# Side-chain swaps in an antibody Fv against a DUF721 protein

The starting design is an antibody Fv, with a heavy chain (HC) and a light chain (LC), set against a largely helical face of a bacterial DUF721 domain-containing protein.

Target: MKRKKFSIKPSQIPDIKTVLNETLKGSSLRLLLNKGVIINLFNEIINSLNPIFNSTVKVEDLNLKTKIIVVNVKNSTVKNEIFMYRSYIMNMINEKAGKKVINKIIFK

Starting design: VH: EVQLQQSGAELVRPGALVKLSCKASGFTSPNYIIHWVKQRPEQGLEWIGWILLGRDYTIYDPRFRGKASITADTSSNTAYLQLSSLTSEDAAVYYCATGRAGESPHVAYWGQGTTLTVSA VL: DIQMTQSPSSLFASLGGKVTITCKASQDIENLLAWFQHKPGKGPRLLIHYASTLQPGIPSRFSGSGSGRDYSFSISNLEPEDIATYYCLQLYAPSTFGGGTKLEIK

A model of the two together, with the target as the first chain:
Amino acid sequence: MKRKKFSIKPSQIPDIKTVLNETLKGSSLRLLLNKGVIINLFNEIINSLNPIFNSTVKVEDLNLKTKIIVVNVKNSTVKNEIFMYRSYIMNMINEKAGKKVINKIIFK
Amino acid sequence: EVQLQQSGAELVRPGALVKLSCKASGFTSPNYIIHWVKQRPEQGLEWIGWILLGRDYTIYDPRFRGKASITADTSSNTAYLQLSSLTSEDAAVYYCATGRAGESPHVAYWGQGTTLTVSA
Amino acid sequence: DIQMTQSPSSLFASLGGKVTITCKASQDIENLLAWFQHKPGKGPRLLIHYASTLQPGIPSRFSGSGSGRDYSFSISNLEPEDIATYYCLQLYAPSTFGGGTKLEIK
């Protein structure tokens, strides 16, 4: 069964400081904001590596219990390239999140 | 035009330490992966590790942890391979490799190789 | 650690002929495999990436195929300049070369 995915366009993702402050005030939003924060971190990191990634790479799913992020890549050349950075991407997400939130990236 | 220029041949004694260099030119962006590869005549090619230039992030083959240390100077676009506690097993030709950003898999361009000889 | 088993270790072939080299990975590597040509005194030359995609400037007589754990590389219409050692490299994690195939042309 596919879980309903939390999908946020990059331009609609609030900055991480704002999200963290509001999460502290409202616990009922925590799981959704945690996914949005992690997806925003992913998009920021891949954009800093190569801006073309933002137009061809999209997060499909994020499971916070298994710590697996699933990513669609429309172009096989881009898929091969971004795969080389996967260890760096995961390290930077976890470092910026302050804890291990991702341990695997699946590229589809 | 991407070019990799490696440092000259080295002759060292067992137990010593050596630092090899690989200078990249022809890039306009700082986010490149530099691979290091060892080549011995009877052993073929062995991948050592890579560094993400500009981010100072490294990945190693487990068999080279403790032997090899990969670093970089981003201001000069130079990657370094340091080999410690040298033995005859370390005598080899060492290559660096990279690719253009946006061109996978970052192993399209190769340096000329550096020959390391280890003798008593 | 991903082991790459490359076969054969050496080949003899005729000009104009065809050869095929294989690499088998110890696990699924999702087509993250490259093929290289290595000649003495020169650095390796990338021929094919992502299992089957030719590098720009590489003749179409070089080809690659495969998926999962099993990959093949072929050279058709062999020319004298094809005398070299050929390697596969998995780029899945951490990278591993195959043992190499030395090609000689008679």

Numbering is sequential along each chain. Binder residues carry HC or LC, and all others belong to the target. Every structure and binding effect here is predicted, not measured.

HC I33 and HC L52 lie against target M84, Y85 and Y88, while HC R55 and HC Y57 hydrogen-bond around S48, S87 and Y88. The HC CDR3 loop reaches N80 and E81, and the light chain covers F83.

## Mutant 1

What does HC Y57->N + HC S104->T do?

Result: The mutant is far less likely to bind, by the model, and has no reliable pose. In the starting design, HC Y57 rests on S87, Y88 and N91, and HC S104 hydrogen-bonds to N80. Losing the ring or crowding N80 with a methyl group could be responsible.

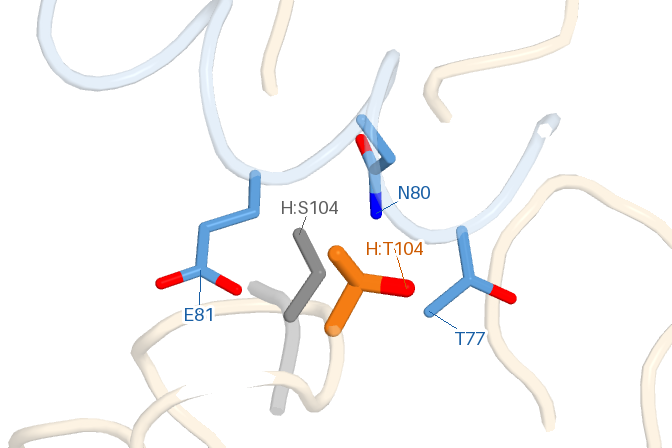
HC S104->T overlaid on the earlier pose near T77, N80 and E81, with the old side chain gray, the new one orange and target residues blue. The close-ups each come from a single predicted structure, whose polar contacts are dashed; some don't hold up in repeat predictions, and the text doesn't count them.

## Mutant 2

How does HC N31->R + HC L52->R + HC R55->Y fare?

Result: By the score it is far inferior, with no dependable placement. HC N31 only grazes the target, but HC L52 packs against Y85 and Y88, and HC R55 hydrogen-bonds to S48 and Y88. Putting charge against those rings while removing the arginine's bonds may be costly.

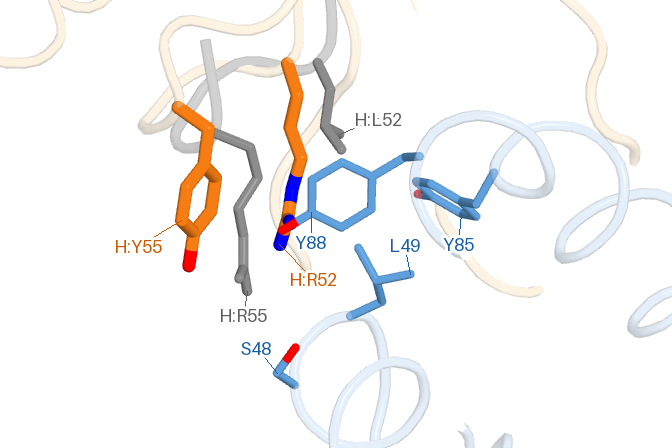
HC L52->R + HC R55->Y overlaid on the earlier pose near S48, L49, Y85 and Y88.

## Mutant 3

What follows from HC P105->D + LC L91->N?

Result: Predicted binding becomes much less likely, and the pose is uncertain. HC P105 brushes M84 and LC L91 packs against it. Polar replacements probably suit this greasy methionine poorly.

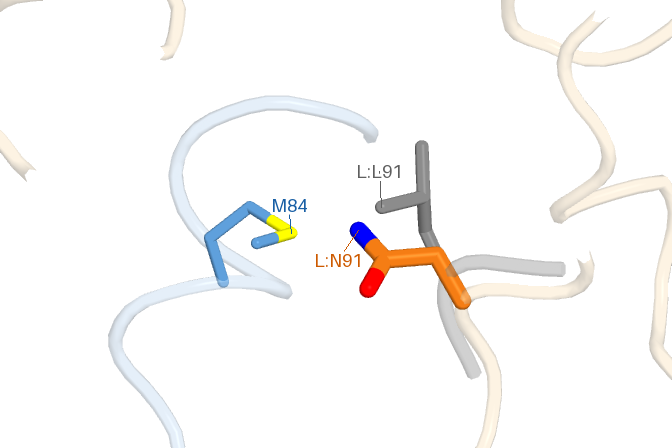
LC L91->N overlaid on the earlier pose beside M84.

## Mutant 4

What happens with HC I33->W?

Result: This mutant is inferior by the score, so the starting design stays. HC I33 packs against M84 and Y85, but the tryptophan version has no reliable pose. The larger ring may not fit among its present neighbors.

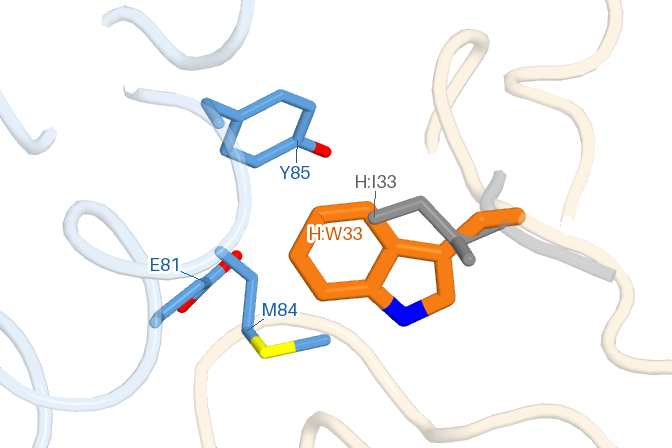
HC I33->W with E81, M84 and Y85.

## Mutant 5

What is the effect of HC A101->S + HC H106->P?

Result: The model rates it more likely to bind, and it becomes the best design so far. Where alanine hardly reached E81, HC S101 hydrogen-bonds to N50 and E81. HC P106 trades histidine's contact with Y85 for packing on N80 and M84. HC W50 also gains M84, while HC S104 stops packing on N80. The added hydroxyl and a stiffer loop may both help.

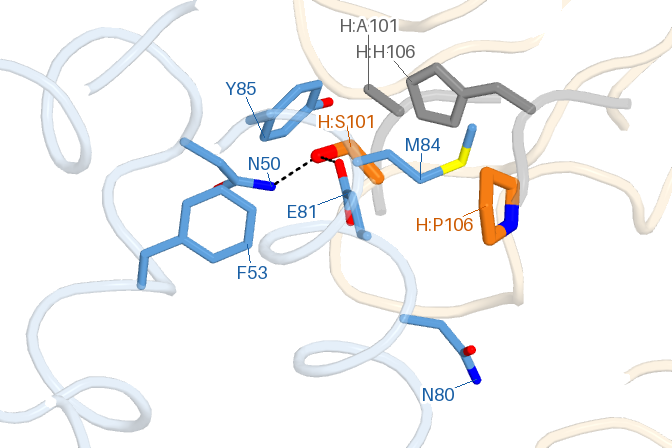
HC A101->S + HC H106->P with N50, F53, N80, E81, M84 and Y85.

## Mutant 6

How does LC L91->Y compare?

Result: It is far inferior to the best design so far by the score. LC L91 now only skims N80, F83 and M84, yet tyrosine leaves the pose unresolved. There may be too little room for a ring.

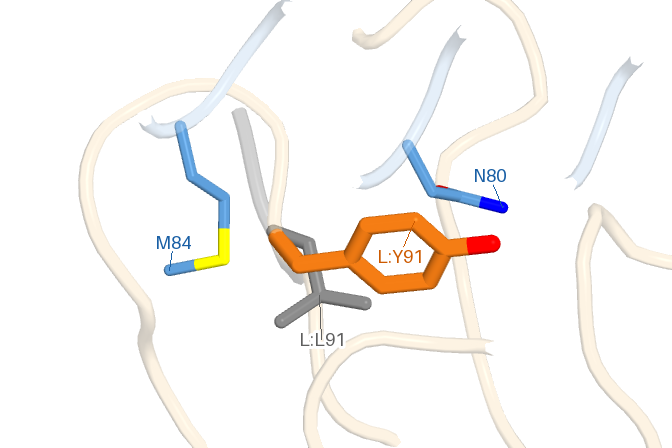
LC L91->Y overlaid on the earlier pose near N80 and M84.

## Mutant 7

What comes of HC N31->W + HC P106->K?

Result: The modelled chance of binding falls sharply, and no clear pose emerges. HC N31 now hydrogen-bonds to the backbone of S48 and L49, which bulky tryptophan may be unable to do. Lysine also replaces the compact proline beside N80 and M84 with a flexible, charged chain.

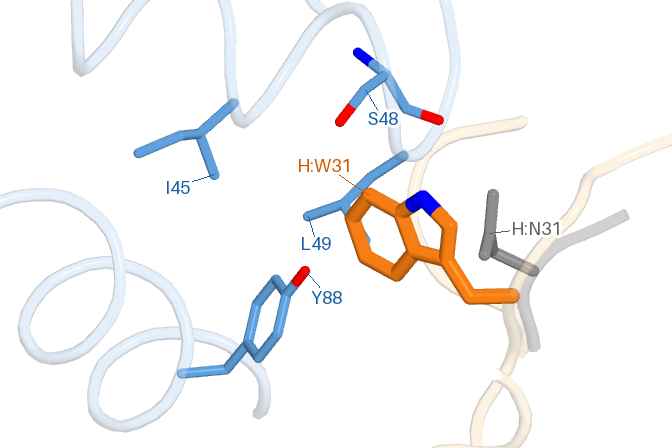
HC N31->W overlaid on the earlier pose near I45, S48, L49 and Y88.

## Mutant 8

What does LC E30->F + LC L91->P change?

Result: The score marks it as far inferior, without a trustworthy pose. LC E30 only grazes target F107, and LC L91 also makes light contact, so lost contacts explain little. Proline might distort the LC CDR3 loop.

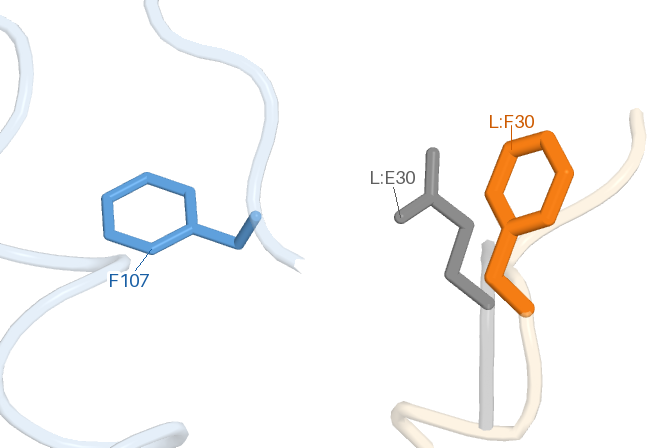
LC E30->F overlaid on the earlier pose beside target F107.

## Mutant 9

What happens with HC R55->G?

Result: By the model, binding is far less likely, and placement is uncertain. Arginine hydrogen-bonds to the side chain and backbone of S48 and lies against Y88. Glycine offers no such reach, and this lone swap suggests those contacts are an anchor.

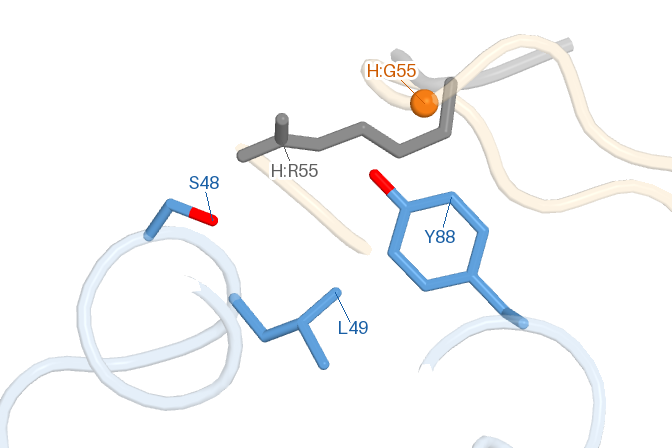
HC R55->G with S48, L49 and Y88.

## Mutant 10

How does HC W50->H + HC L52->V + LC A93->M perform?

Result: It comes out far inferior by the score, and the pose shifts. HC H50 hydrogen-bonds to Y85, whereas tryptophan packed on M84. HC V52 meets L49 in place of Y85 and Y88. LC M93 packs on M84 and Y85, where alanine just brushed R86. The new contacts apparently fail to compensate, as HC I33 also loses M84 and HC N31 loses its S48 bond.

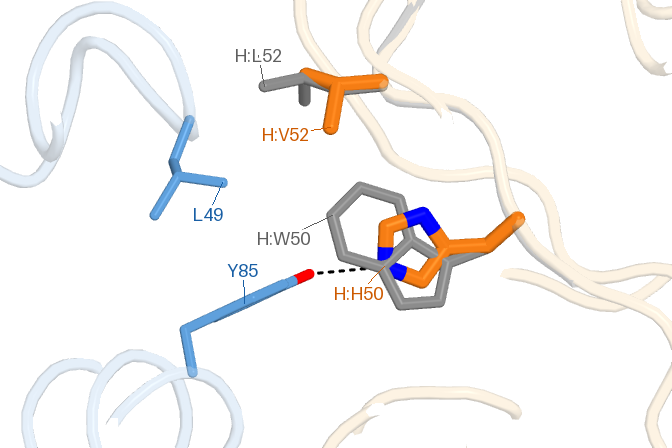
HC L52->V + HC W50->H near L49 and Y85, with the old binder overlaid on the new pose.

## Mutant 11

What does HC S104->G do?

Result: The model finds it much less likely to bind and cannot place it reliably. HC S104 now only grazes T77, so contacts do not explain the drop. Glycine may loosen the HC CDR3 loop.

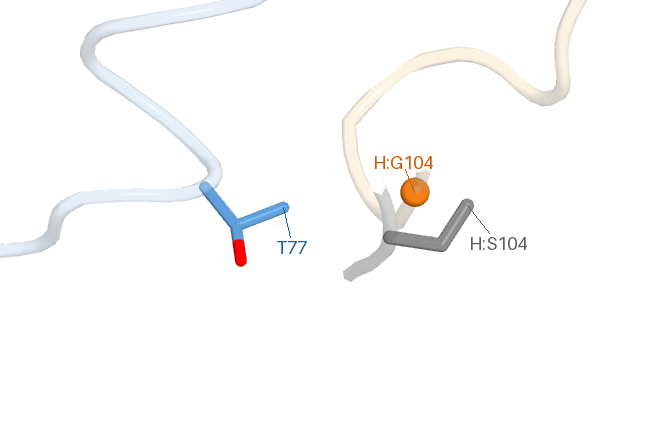
HC S104->G beside T77.

## Mutant 12

How does HC I33->W fare alongside HC S101 and HC P106?

Result: Superior by the score, it becomes the best design so far. Isoleucine packed on M84 and Y85, while tryptophan spans E81 and M84. HC W50 picks up Y85, and K79 exchanges a hydrogen bond with LC Y50 for a salt bridge with LC E30. The same swap lost ground in mutant 4, so the altered HC CDR3 loop probably accommodates the ring.

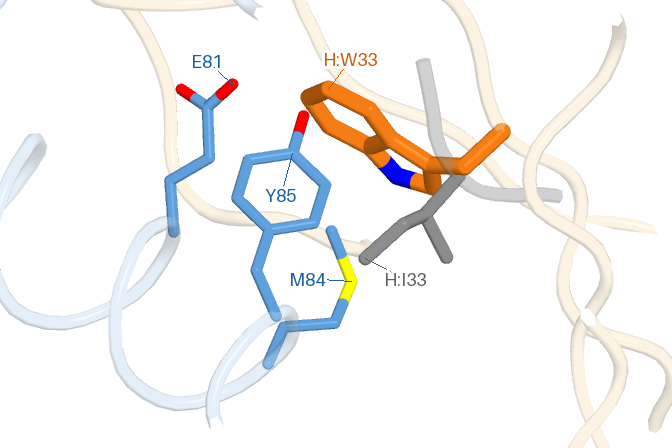
HC I33->W with E81, M84 and Y85.

## Mutant 13

What follows from HC Y57->K?

Result: Binding is far less likely, by the model, with no settled pose. Tyrosine lies on S87 and Y88 and hydrogen-bonds to N91 and the Y88 backbone. Lysine, like asparagine in mutant 1, lacks the flat ring this spot seems to favor.

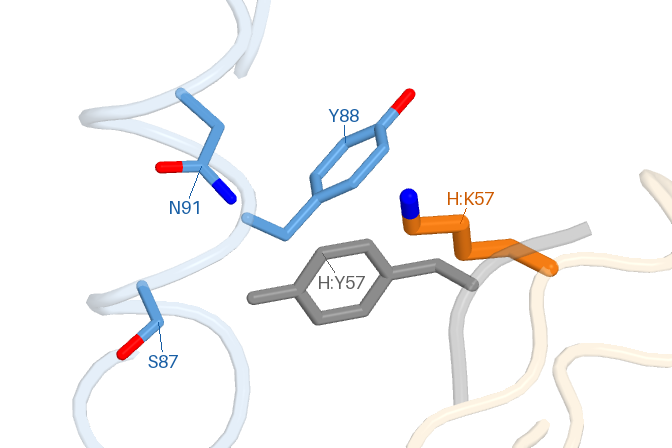
HC Y57->K overlaid on the earlier pose near S87, Y88 and N91.

## Mutant 14

What is the effect of HC W33->F + LC L32->Q?

Result: The pair is far inferior by the score. HC F33 packs on M84 and Y85 but gives up E81. LC Q32 keeps F83 but loses leucine's contact with N80, and the K79 salt bridge disappears. Thinner coverage of N80 and E81 may be the cause.

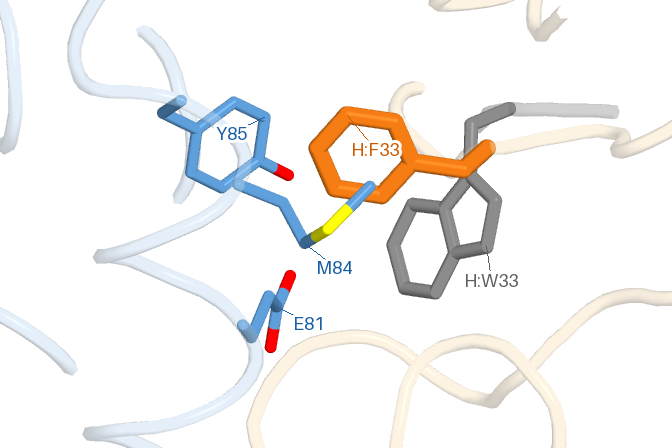
HC W33->F with E81, M84 and Y85.

## Mutant 15

What comes of HC P30->T + HC V107->F + LC L32->Y?

Result: This mutant is more likely to bind, by the model, and becomes the best design so far. LC Y32 keeps leucine's contacts with N80 and F83 and adds K79. LC H49 gains S76, and LC Y50 replaces LC E30 in bonding to K79. The broader ring plausibly helps, though the HC swaps, which make no steady target contact before or after, could act indirectly.

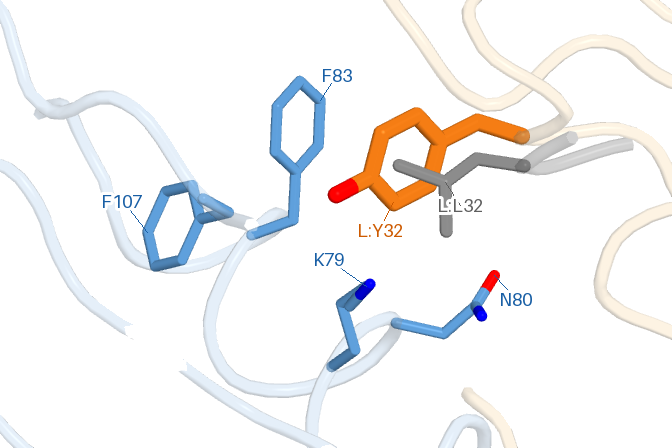
LC L32->Y with target K79, N80, F83 and F107.

## Mutant 16

How does LC Y32->L + LC Y92->N compare?

Result: The score rates it inferior. LC L32 holds N80 and F83 but lets go of K79. LC N92 still meets F83 but loses the backbone hydrogen bond to R86. A new salt bridge between LC E30 and R86 apparently does not offset removing both rings.

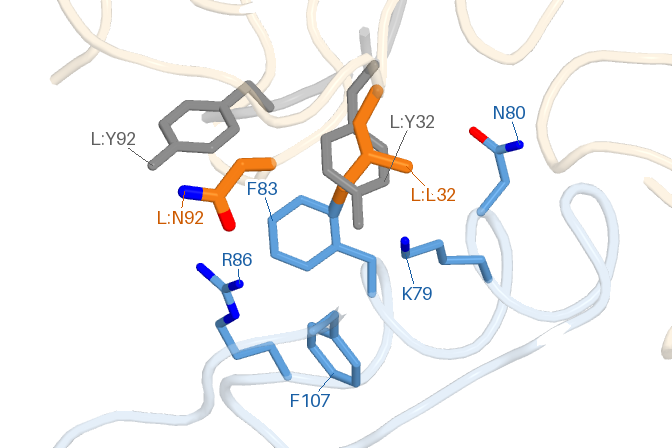
LC Y32->L + LC Y92->N with target K79, N80, F83, R86 and F107.

## What this target wants

Mutant 15 is the best overall, far superior to the start by the score and with a confidently predicted interface. It carries HC P30->T + HC I33->W + HC A101->S + HC H106->P + HC V107->F + LC L32->Y.

Final design: VH: EVQLQQSGAELVRPGALVKLSCKASGFTSTNYWIHWVKQRPEQGLEWIGWILLGRDYTIYDPRFRGKASITADTSSNTAYLQLSSLTSEDAAVYYCATGRSGESPPFAYWGQGTTLTVSA VL: DIQMTQSPSSLFASLGGKVTITCKASQDIENYLAWFQHKPGKGPRLLIHYASTLQPGIPSRFSGSGSGRDYSFSISNLEPEDIATYYCLQLYAPSTFGGGTKLEIK

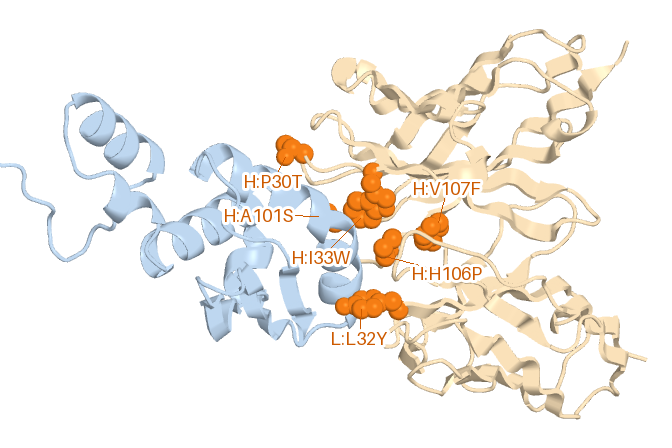
The final complex, with the target pale blue, the binder pale orange and changed side chains as orange spheres.

The predictions favor nonpolar cover for M84, Y85 and Y88, supplied by HC W33, HC W50, HC L52 and HC P106. The tryptophan at HC 33 pays off only once the HC S101 and HC P106 pair is present. Aromatic rings are also favored at HC Y57, over S87 and Y88, and at LC Y32, LC Y50 and LC Y92, along K79, N80 and F83.

Polar anchors surround this core. HC R55 reaches S48, HC N31 bonds to Y85, and the small HC S101 bonds to N50 and E81.

The predictions disfavor glycine at HC 55 or HC 104, lysine at HC 57 and tyrosine at LC 91. More tentatively, since those swaps came in groups, they argue against adding charge beside M84 and Y85 or shrinking the aromatic side chains.